# Mutations in a minibinder against a bacterial pyridoxamine 5'-phosphate oxidase family protein

The surface covered by the modelled binder combines strands, loops and an alanine-rich helical stretch. It belongs to the target, a bacterial protein of the pyridoxamine 5'-phosphate oxidase family, and the binder was a miniprotein of 71 residues. All structures and outcomes described here were computed, not measured, with each change in binding reflecting how a model judged the variant's predicted interface.

Target sequence: MDLERYFANATGTGLLATSNAEGEVNLAVYGKPHVLEEGLVAFGTGDRLTLANLRANPKAAYAYVEPGYRGVRLYLEKVREETDGPLLAEIRRGAEAAAGPGAGQAVKAVVVFRVVRSLALVGPGPARG

Starting binder sequence: SNLSPEEEEEFMERGGELAMKIAAMLEKAKAELGLKPYDPEFKAMVMKEFGDVPPELVEEGLKQLQEAMFQ

Modelled complex:
């Protein structure tokens, strides 16, 4: 699936699932990822439970839900976290433009994920199940 | 922290309930006035609307809404 093309025109709601080392799960609202290149996506994030979970457990899942049961599921593994640098600066500028002054400061880090699997929103889970 | 874990959870839960009301305000303010969630004018509207609520709880509700929309 061409994720950059998909997200460029998609309108919906995103949810990111993470867990701690004991498997205790969290679910939080996250907007569309930034597609960096094939197989890599990035999210800007605040200093919240999601970030604490990803520091203990790099695995995540992301669902993007559109009207009419359209959408995608991404199965993700964190490959790095950036607390400085040009990608964080770019994401902060986008937040300021979209949400108003001060929105950039709410973005504390960028988490970069490898996309392990990409599936349609509706359907069976990953092949191991 | 001055709050117990249970008190922090209740504060965050009450903030989340307020965030839903603030989200309805944002939708109207965006449609009628073109306001964005981080605009100071929007914050002023929220603080005025919930003037009988402790300001730190109103600010938490606004913060929760703001963070959900742009992460």
């Amino acid at each position: 699936m061409d994720l950059e093309r998909y997200f460029a025109n998609a309108t919906g709601t995103g949810l990111l699932a993470t867990s701690n080392a004991e498997g205790e799960v969290n679910l939080a609202v996250y907007g569309k990822p930034h597609v960096l290149e094939e197989g890599l996506v990035a999210f800007g994030t605040g200093d919240r439970l999601t970030l604490a979970n990803l520091r203990a457990n790099p695995k995540a899942a992301y669902a993007y839900v559109e009207p009419g049961y359209r959408g995608v599921r991404l199965y993700l593994e964190k490959v790095r976290e950036e607390t400085d640098g040009p990608l964080l600066a770019e994401i902060r500028r986008g937040a300021e433009a979209a949400a108003g002054p001060g929105a950039g400061q709410a973005v504390k880090a960028v988490v970069v994920f490898r996309v392990v699997r990409s599936l349609a929103l509706v359907g069976p889970g990953p092949a191991r199940g | 922290s001055n709050l117990s874990p249970e008190e922090e959870e209740e504060f965050m839960e009450r903030g989340g309930e307020l965030a839903m009301k603030i989200a309805a305000m944002l939708e109207k303010a965006k449609a009628e006035l073109g306001l964005k969630p981080y605009d100071p004018e929007f914050k002023a509207m929220v603080m005025k609307e919930f003037g009988d609520v402790p300001p730190e709880l109103v600010e938490e509700g606004l913060k929760q809404l703001q963070e959900a929309m742009f992460q």

On the target, V29, Y30 and F43 to T45 lay in strands, with G31, K32, G46 and R48 in adjoining loops. Residues A95 to A99 were helical and led through a G100–P101–G102 loop to helical A103 and A106, followed by V107. The starting binder had no reliable placement on this surface. Each trial mutated the best binder found up to that point, called the working design, and was compared with it.

## Trial 1: K36Q

K36Q, in the loop between the binder's first and second helices, was disfavored by the calculation. Glutamine kept a polar side chain but removed the positive charge. Neither version was placed with confidence, so no particular contact could be blamed, and the lysine was retained.

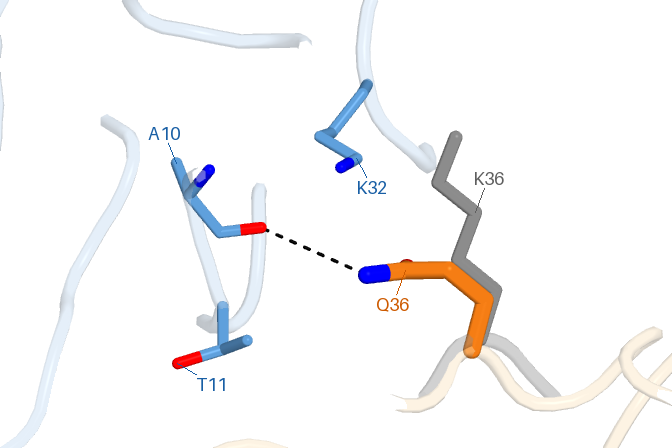
K36Q in superimposed binders near target A10, T11 and K32, with the old side chain in gray, the new one in orange and target residues in blue. In every panel, a dashed line is a polar contact in that particular model; only those that persist from model to model count as bonds in the text.

## Trial 2: Y38M

Y38M, in the same binder loop, was predicted to be deleterious and was discarded. Methionine is hydrophobic but flexible, and it lacks the flat face of tyrosine. The ring may have mattered, although the binder's position was uncertain both before and after the mutation.

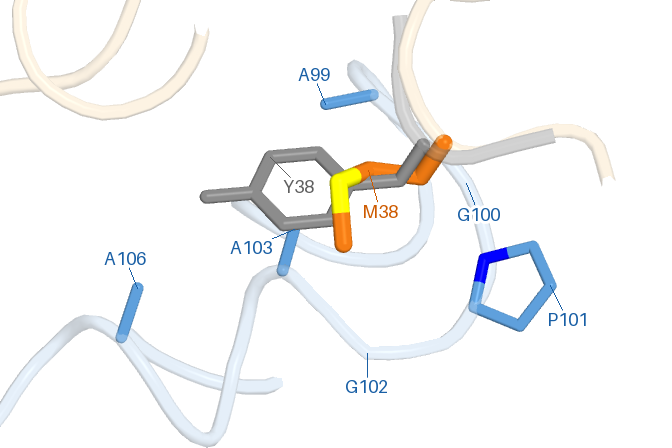
Y38M beside target A99 to A103 and A106.

## Trial 3: P40R

The P40R variant, mutated in the binder's second helix, ranked about level with the working design. The arginine found no consistent partner on the target, which may be why its length and charge brought no gain. Proline stayed.

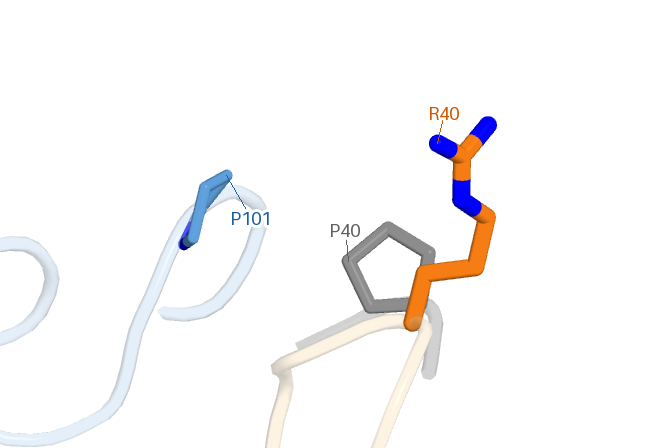
P40R near target P101.

## Trial 4: K36L

With K36L, the binder was less likely to bind, by the model. The placement remained unresolved, leaving no contacts to compare. Since polar glutamine and hydrophobic leucine had both fared worse than lysine, the loss of charge was a plausible common cause. The working design was unchanged.

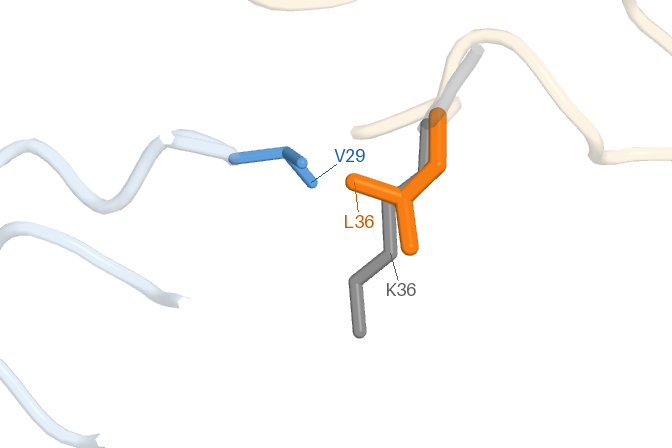
K36L in superimposed binders, with target V29.

## Trial 5: F70H

F70H, near the end of the binder's third helix, was predicted to be neutral and was not adopted. Histidine offered a smaller, more polar ring, but neither design settled into a dependable pose. The result therefore said little about what this position would need in a well-defined interface.

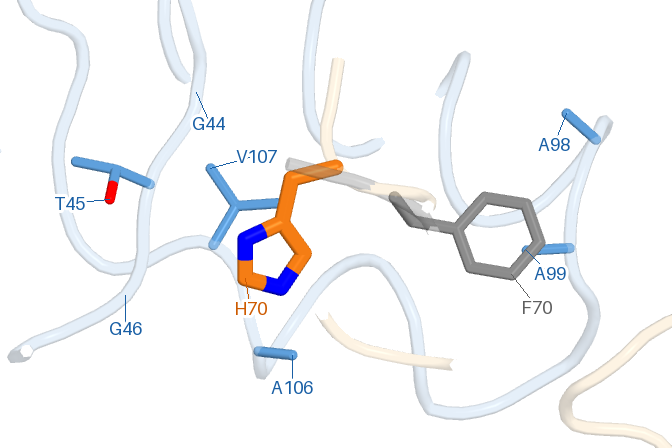
F70H with target G44 to G46, A98, A99, A106 and V107.

## Trial 6: Y38F

Y38F was neither favored nor disfavored by the calculation. Whereas the tyrosine's contacts had been undefined, F38 lay against target A99, G100, G102 and A103, and its backbone formed a hydrogen bond with that of A99. Glycine and alanine leave the main chain exposed, providing a surface on which a flat ring can rest. The hydroxyl appeared dispensable, but removing it gave no advantage, so tyrosine was kept.

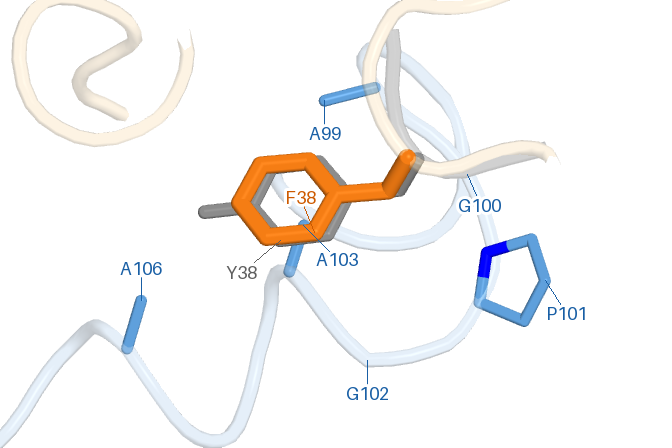
Y38F against target A99 to A103 and A106.

## Trial 7: Y38T

The Y38T variant ranked lower and was set aside. It yielded no trustworthy pose, so the explanation rested on the series at this position. Phenylalanine had been tolerated while methionine and short, polar threonine had not, suggesting that the aromatic ring was the useful feature.

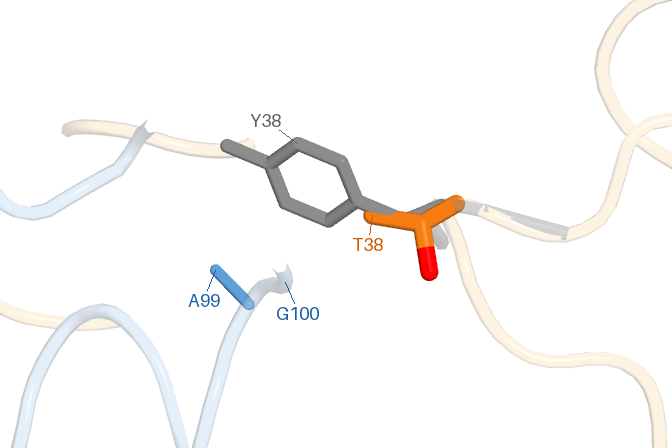
Y38T in superimposed binders, near target A99 and G100.

## Trial 8: K36V and Q71Y

K36V in the binder's loop and Q71Y at its C-terminus were together predicted to be deleterious. The binder still lacked a definite placement, and both mutations were dropped. The result agreed with the earlier losses of lysine 36, but the effect of the terminal tyrosine could not be separated from that of the valine.

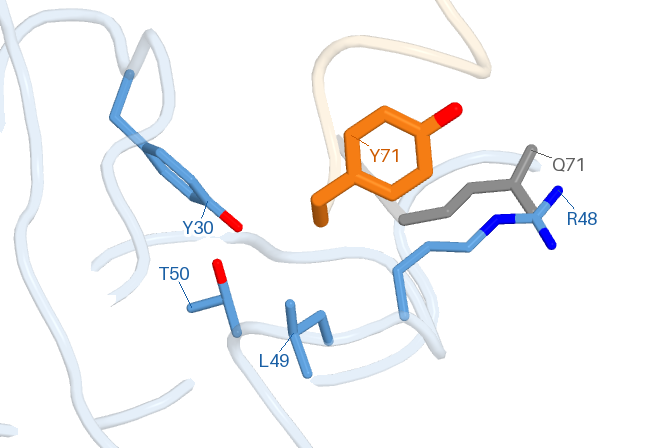
Q71Y in superimposed binders, with target Y30, R48, L49 and T50.

## Trial 9: Q71F

Q71F was favored by the calculation and gave a new working design. The binder, previously unplaced, now had a defined pose in which F71 packed against target A95, A98 and A99 and made a main-chain hydrogen bond with G44. Because that bond needs no particular side chain, the gain more probably came from the ring, which could cover alanine methyl groups better than polar glutamine could.

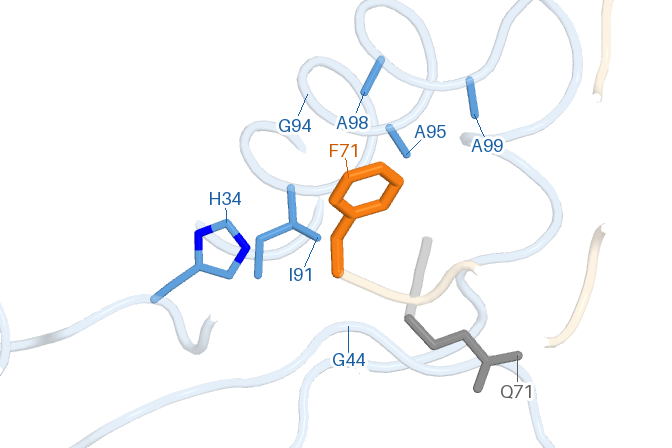
Q71F among target H34, G44, I91, G94, A95, A98 and A99.

## Trial 10: A44E and F71Q

Combining A44E, in the binder's second helix, with the reversion F71Q made the design less likely to bind, by the model. Binder A44 had made no persistent contact with the target, whereas F71 had engaged both the alanine-rich helix and target G44. With both replaced, the pose became uncertain again. Losing the ring was the likelier cause in light of trial 9, although the glutamate was never tested alone. The working design kept A44 and F71.

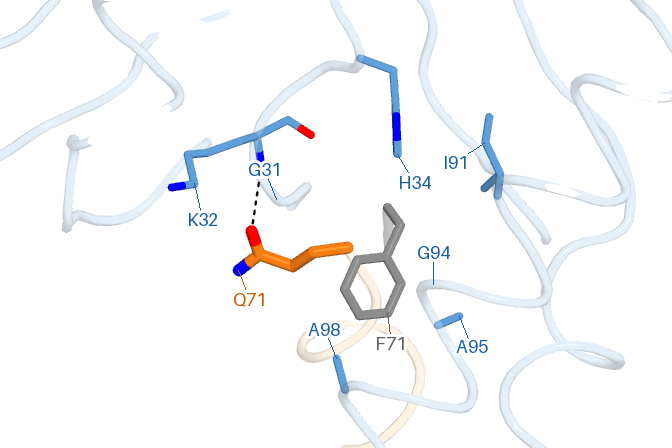
F71Q near target G31, K32, H34, A95 and A98.

## Trial 11: K36R

K36R was predicted to be beneficial and was carried forward. The lysine had hydrogen-bonded to the backbone of target A97 and rested against A99 and G100. Arginine preserved these contacts and also reached A98.

This part of the target is the C-terminal end of a helix, where exposed carbonyl oxygens tend to attract positively charged hydrogen-bond donors. Such a preference would fit the poorer results with glutamine, leucine and, less directly, valine. Arginine may have surpassed lysine because its broad guanidinium group offered more surface for packing.

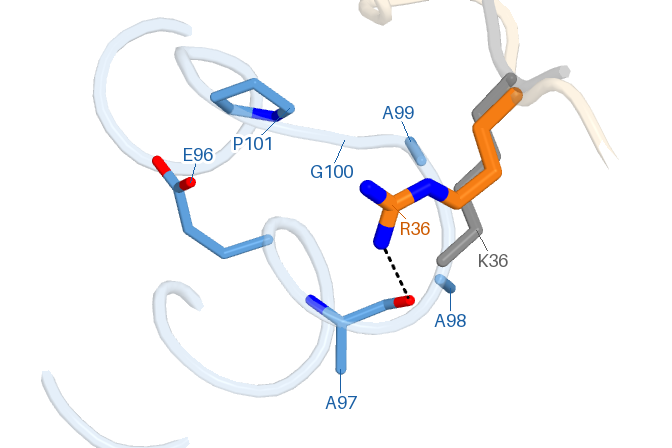
K36R beside target E96 to P101.

## Trial 12: Q66F

The variant carrying Q66F, in the binder's third helix, ranked higher and became the working design. Glutamine had no stable contact, but phenylalanine packed against target A95, A99, A103, A106 and V107. These small nonpolar side chains apparently formed a patch suited to a large hydrophobic ring.

The pose also shifted. Binder E60 gained a salt bridge with target R48, and F71 packed against target G44. On the other side of the balance, binder K63 came close to the like-charged R48, and Y38 lost its packing against A99. The predicted gain thus belonged to a rearranged interface, probably driven by burial of the new ring.

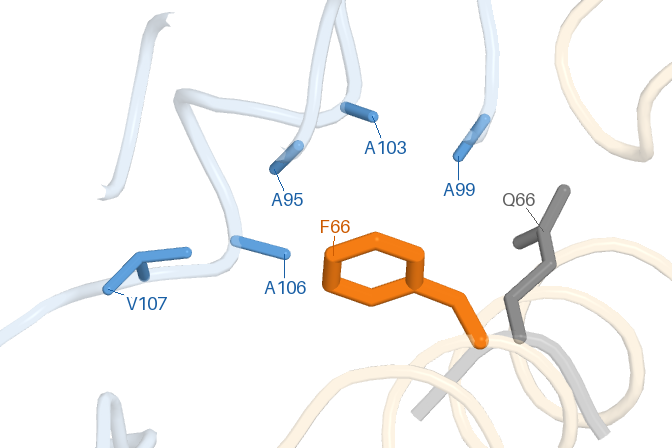
Q66F with target A95, A99, A103, A106 and V107.

## Trial 13: A68G

A68G, also in the third helix, was strongly disfavored by the calculation. The alanine had packed against target V29, while glycine formed a backbone hydrogen bond with that residue instead, and the binder moved. Binder Y38 regained target A99, and F70 gained packing against Y30 and a backbone hydrogen bond with G31. The approach of K63 to R48 was relieved, but the E60–R48 salt bridge and the contact of F66 with A95 were lost.

The new hydrogen bonds evidently did not compensate. The alanine methyl group may have helped seat the helix on V29, and glycine's flexibility may have loosened the helix itself. Alanine was retained.

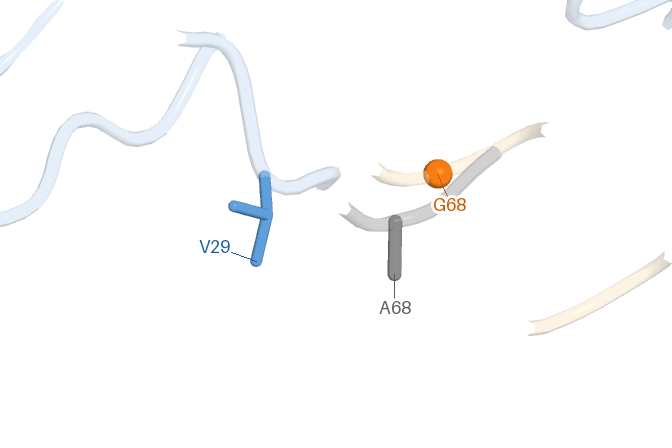
A68G in superimposed binders, next to target V29.

## Trial 14: M12E and P37I

With M12E in the first helix and P37I in the following loop, the binder was more likely to bind, by the model, and both mutations were kept. Methionine had only grazed target R48, whereas glutamate formed a salt bridge with it. Isoleucine packed against target A99, as proline had. The new charge pair was the more visible change, but isoleucine could also have altered the loop's packing or flexibility, so neither mutation could be credited alone.

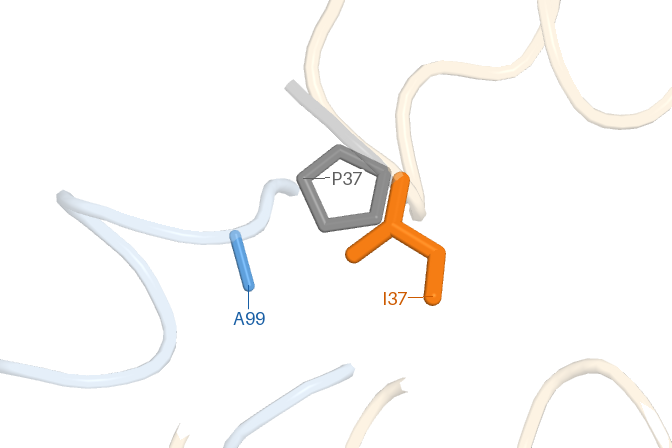
P37I beside target A99.

## Trial 15: Y38V

Y38V was predicted to be severely deleterious and was rejected. Tyrosine had lain across target G100, G102 and A103, with a backbone hydrogen bond to A99. With valine, the binder could no longer be placed reliably. A short, branched side chain presumably could not span this glycine-rich surface. Together with the methionine, threonine and phenylalanine variants, this suggested that hydrophobicity alone was insufficient and that a ring was preferred.

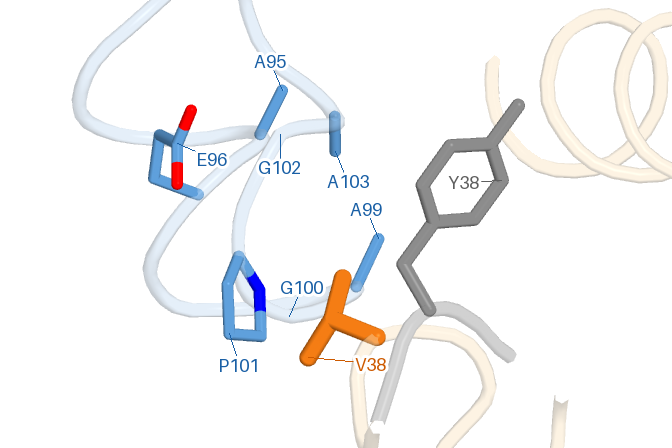
Y38V, superimposed on the Y38 design, with target A95, E96 and A99 to A103.

## Trial 16: K30Q

The K30Q variant, mutated in the binder's first helix, ranked far lower and was not kept. Neither lysine nor glutamine touched the target consistently, and the only contact lost was between binder F66 and target V107. The contacts did not account for so large a drop, though an indirect effect on the binder's fold or charge was possible.

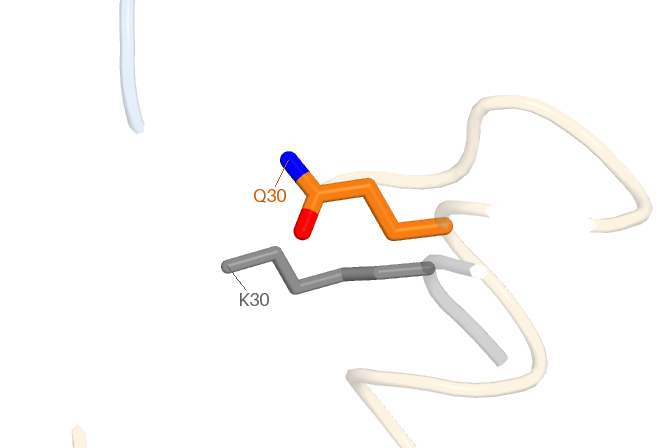
K30Q, with no target residue near enough to be drawn.

## The final design

The best design overall came from trial 14 and carried M12E, K36R, P37I, Q66F and Q71F. It ranked far higher than the starting binder, and its interface was predicted with confidence.

Final binder sequence: SNLSPEEEEEFEERGGELAMKIAAMLEKAKAELGLRIYDPEFKAMVMKEFGDVPPELVEEGLKQLFEAMFF

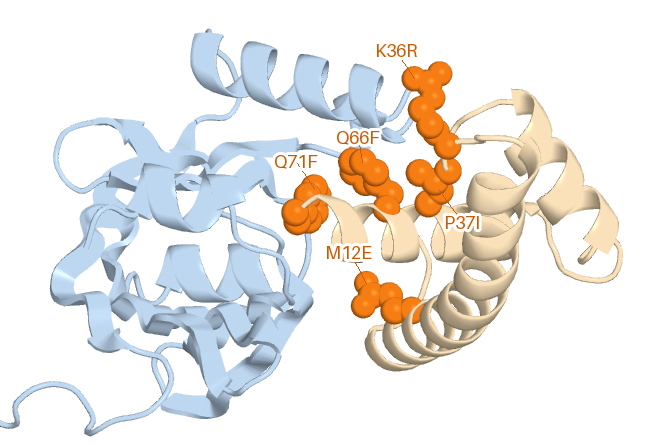
The final complex, with the target in pale blue, the binder in pale orange and the side chains that differ from the start as orange spheres.

## What the predictions favored on this target

The predictions favored aromatic side chains over the target's small residues and exposed backbone. Binder F66 covered the patch formed by A95, A99, A103, A106 and V107. F71 ultimately lay against Y30, G44 to G46, A106 and V107, with a backbone hydrogen bond to G31. Position 38 called for tyrosine or phenylalanine over the loop from G100 to A103. Binder A68 on V29, I37 on A99, P40 on P101 and F70 on A98 and A99 completed the nonpolar packing, although the evidence for particular side chains at 37, 40 and 70 was weak.

Charged residues served at specific sites. Position 36 was best filled by arginine, followed by lysine, at the helix end around target A97. Target R48 paired with binder E12, E60 and E67, suggesting a preference for acidic neighbors, while the nearby binder K63 remained an untested source of possible repulsion.

The calculations argued against uncharged residues at binder position 36, non-aromatic residues at 38, glutamine in place of phenylalanine at 66 or 71, and glycine at 68. They also favored keeping K30, even though it made no lasting contact with the target.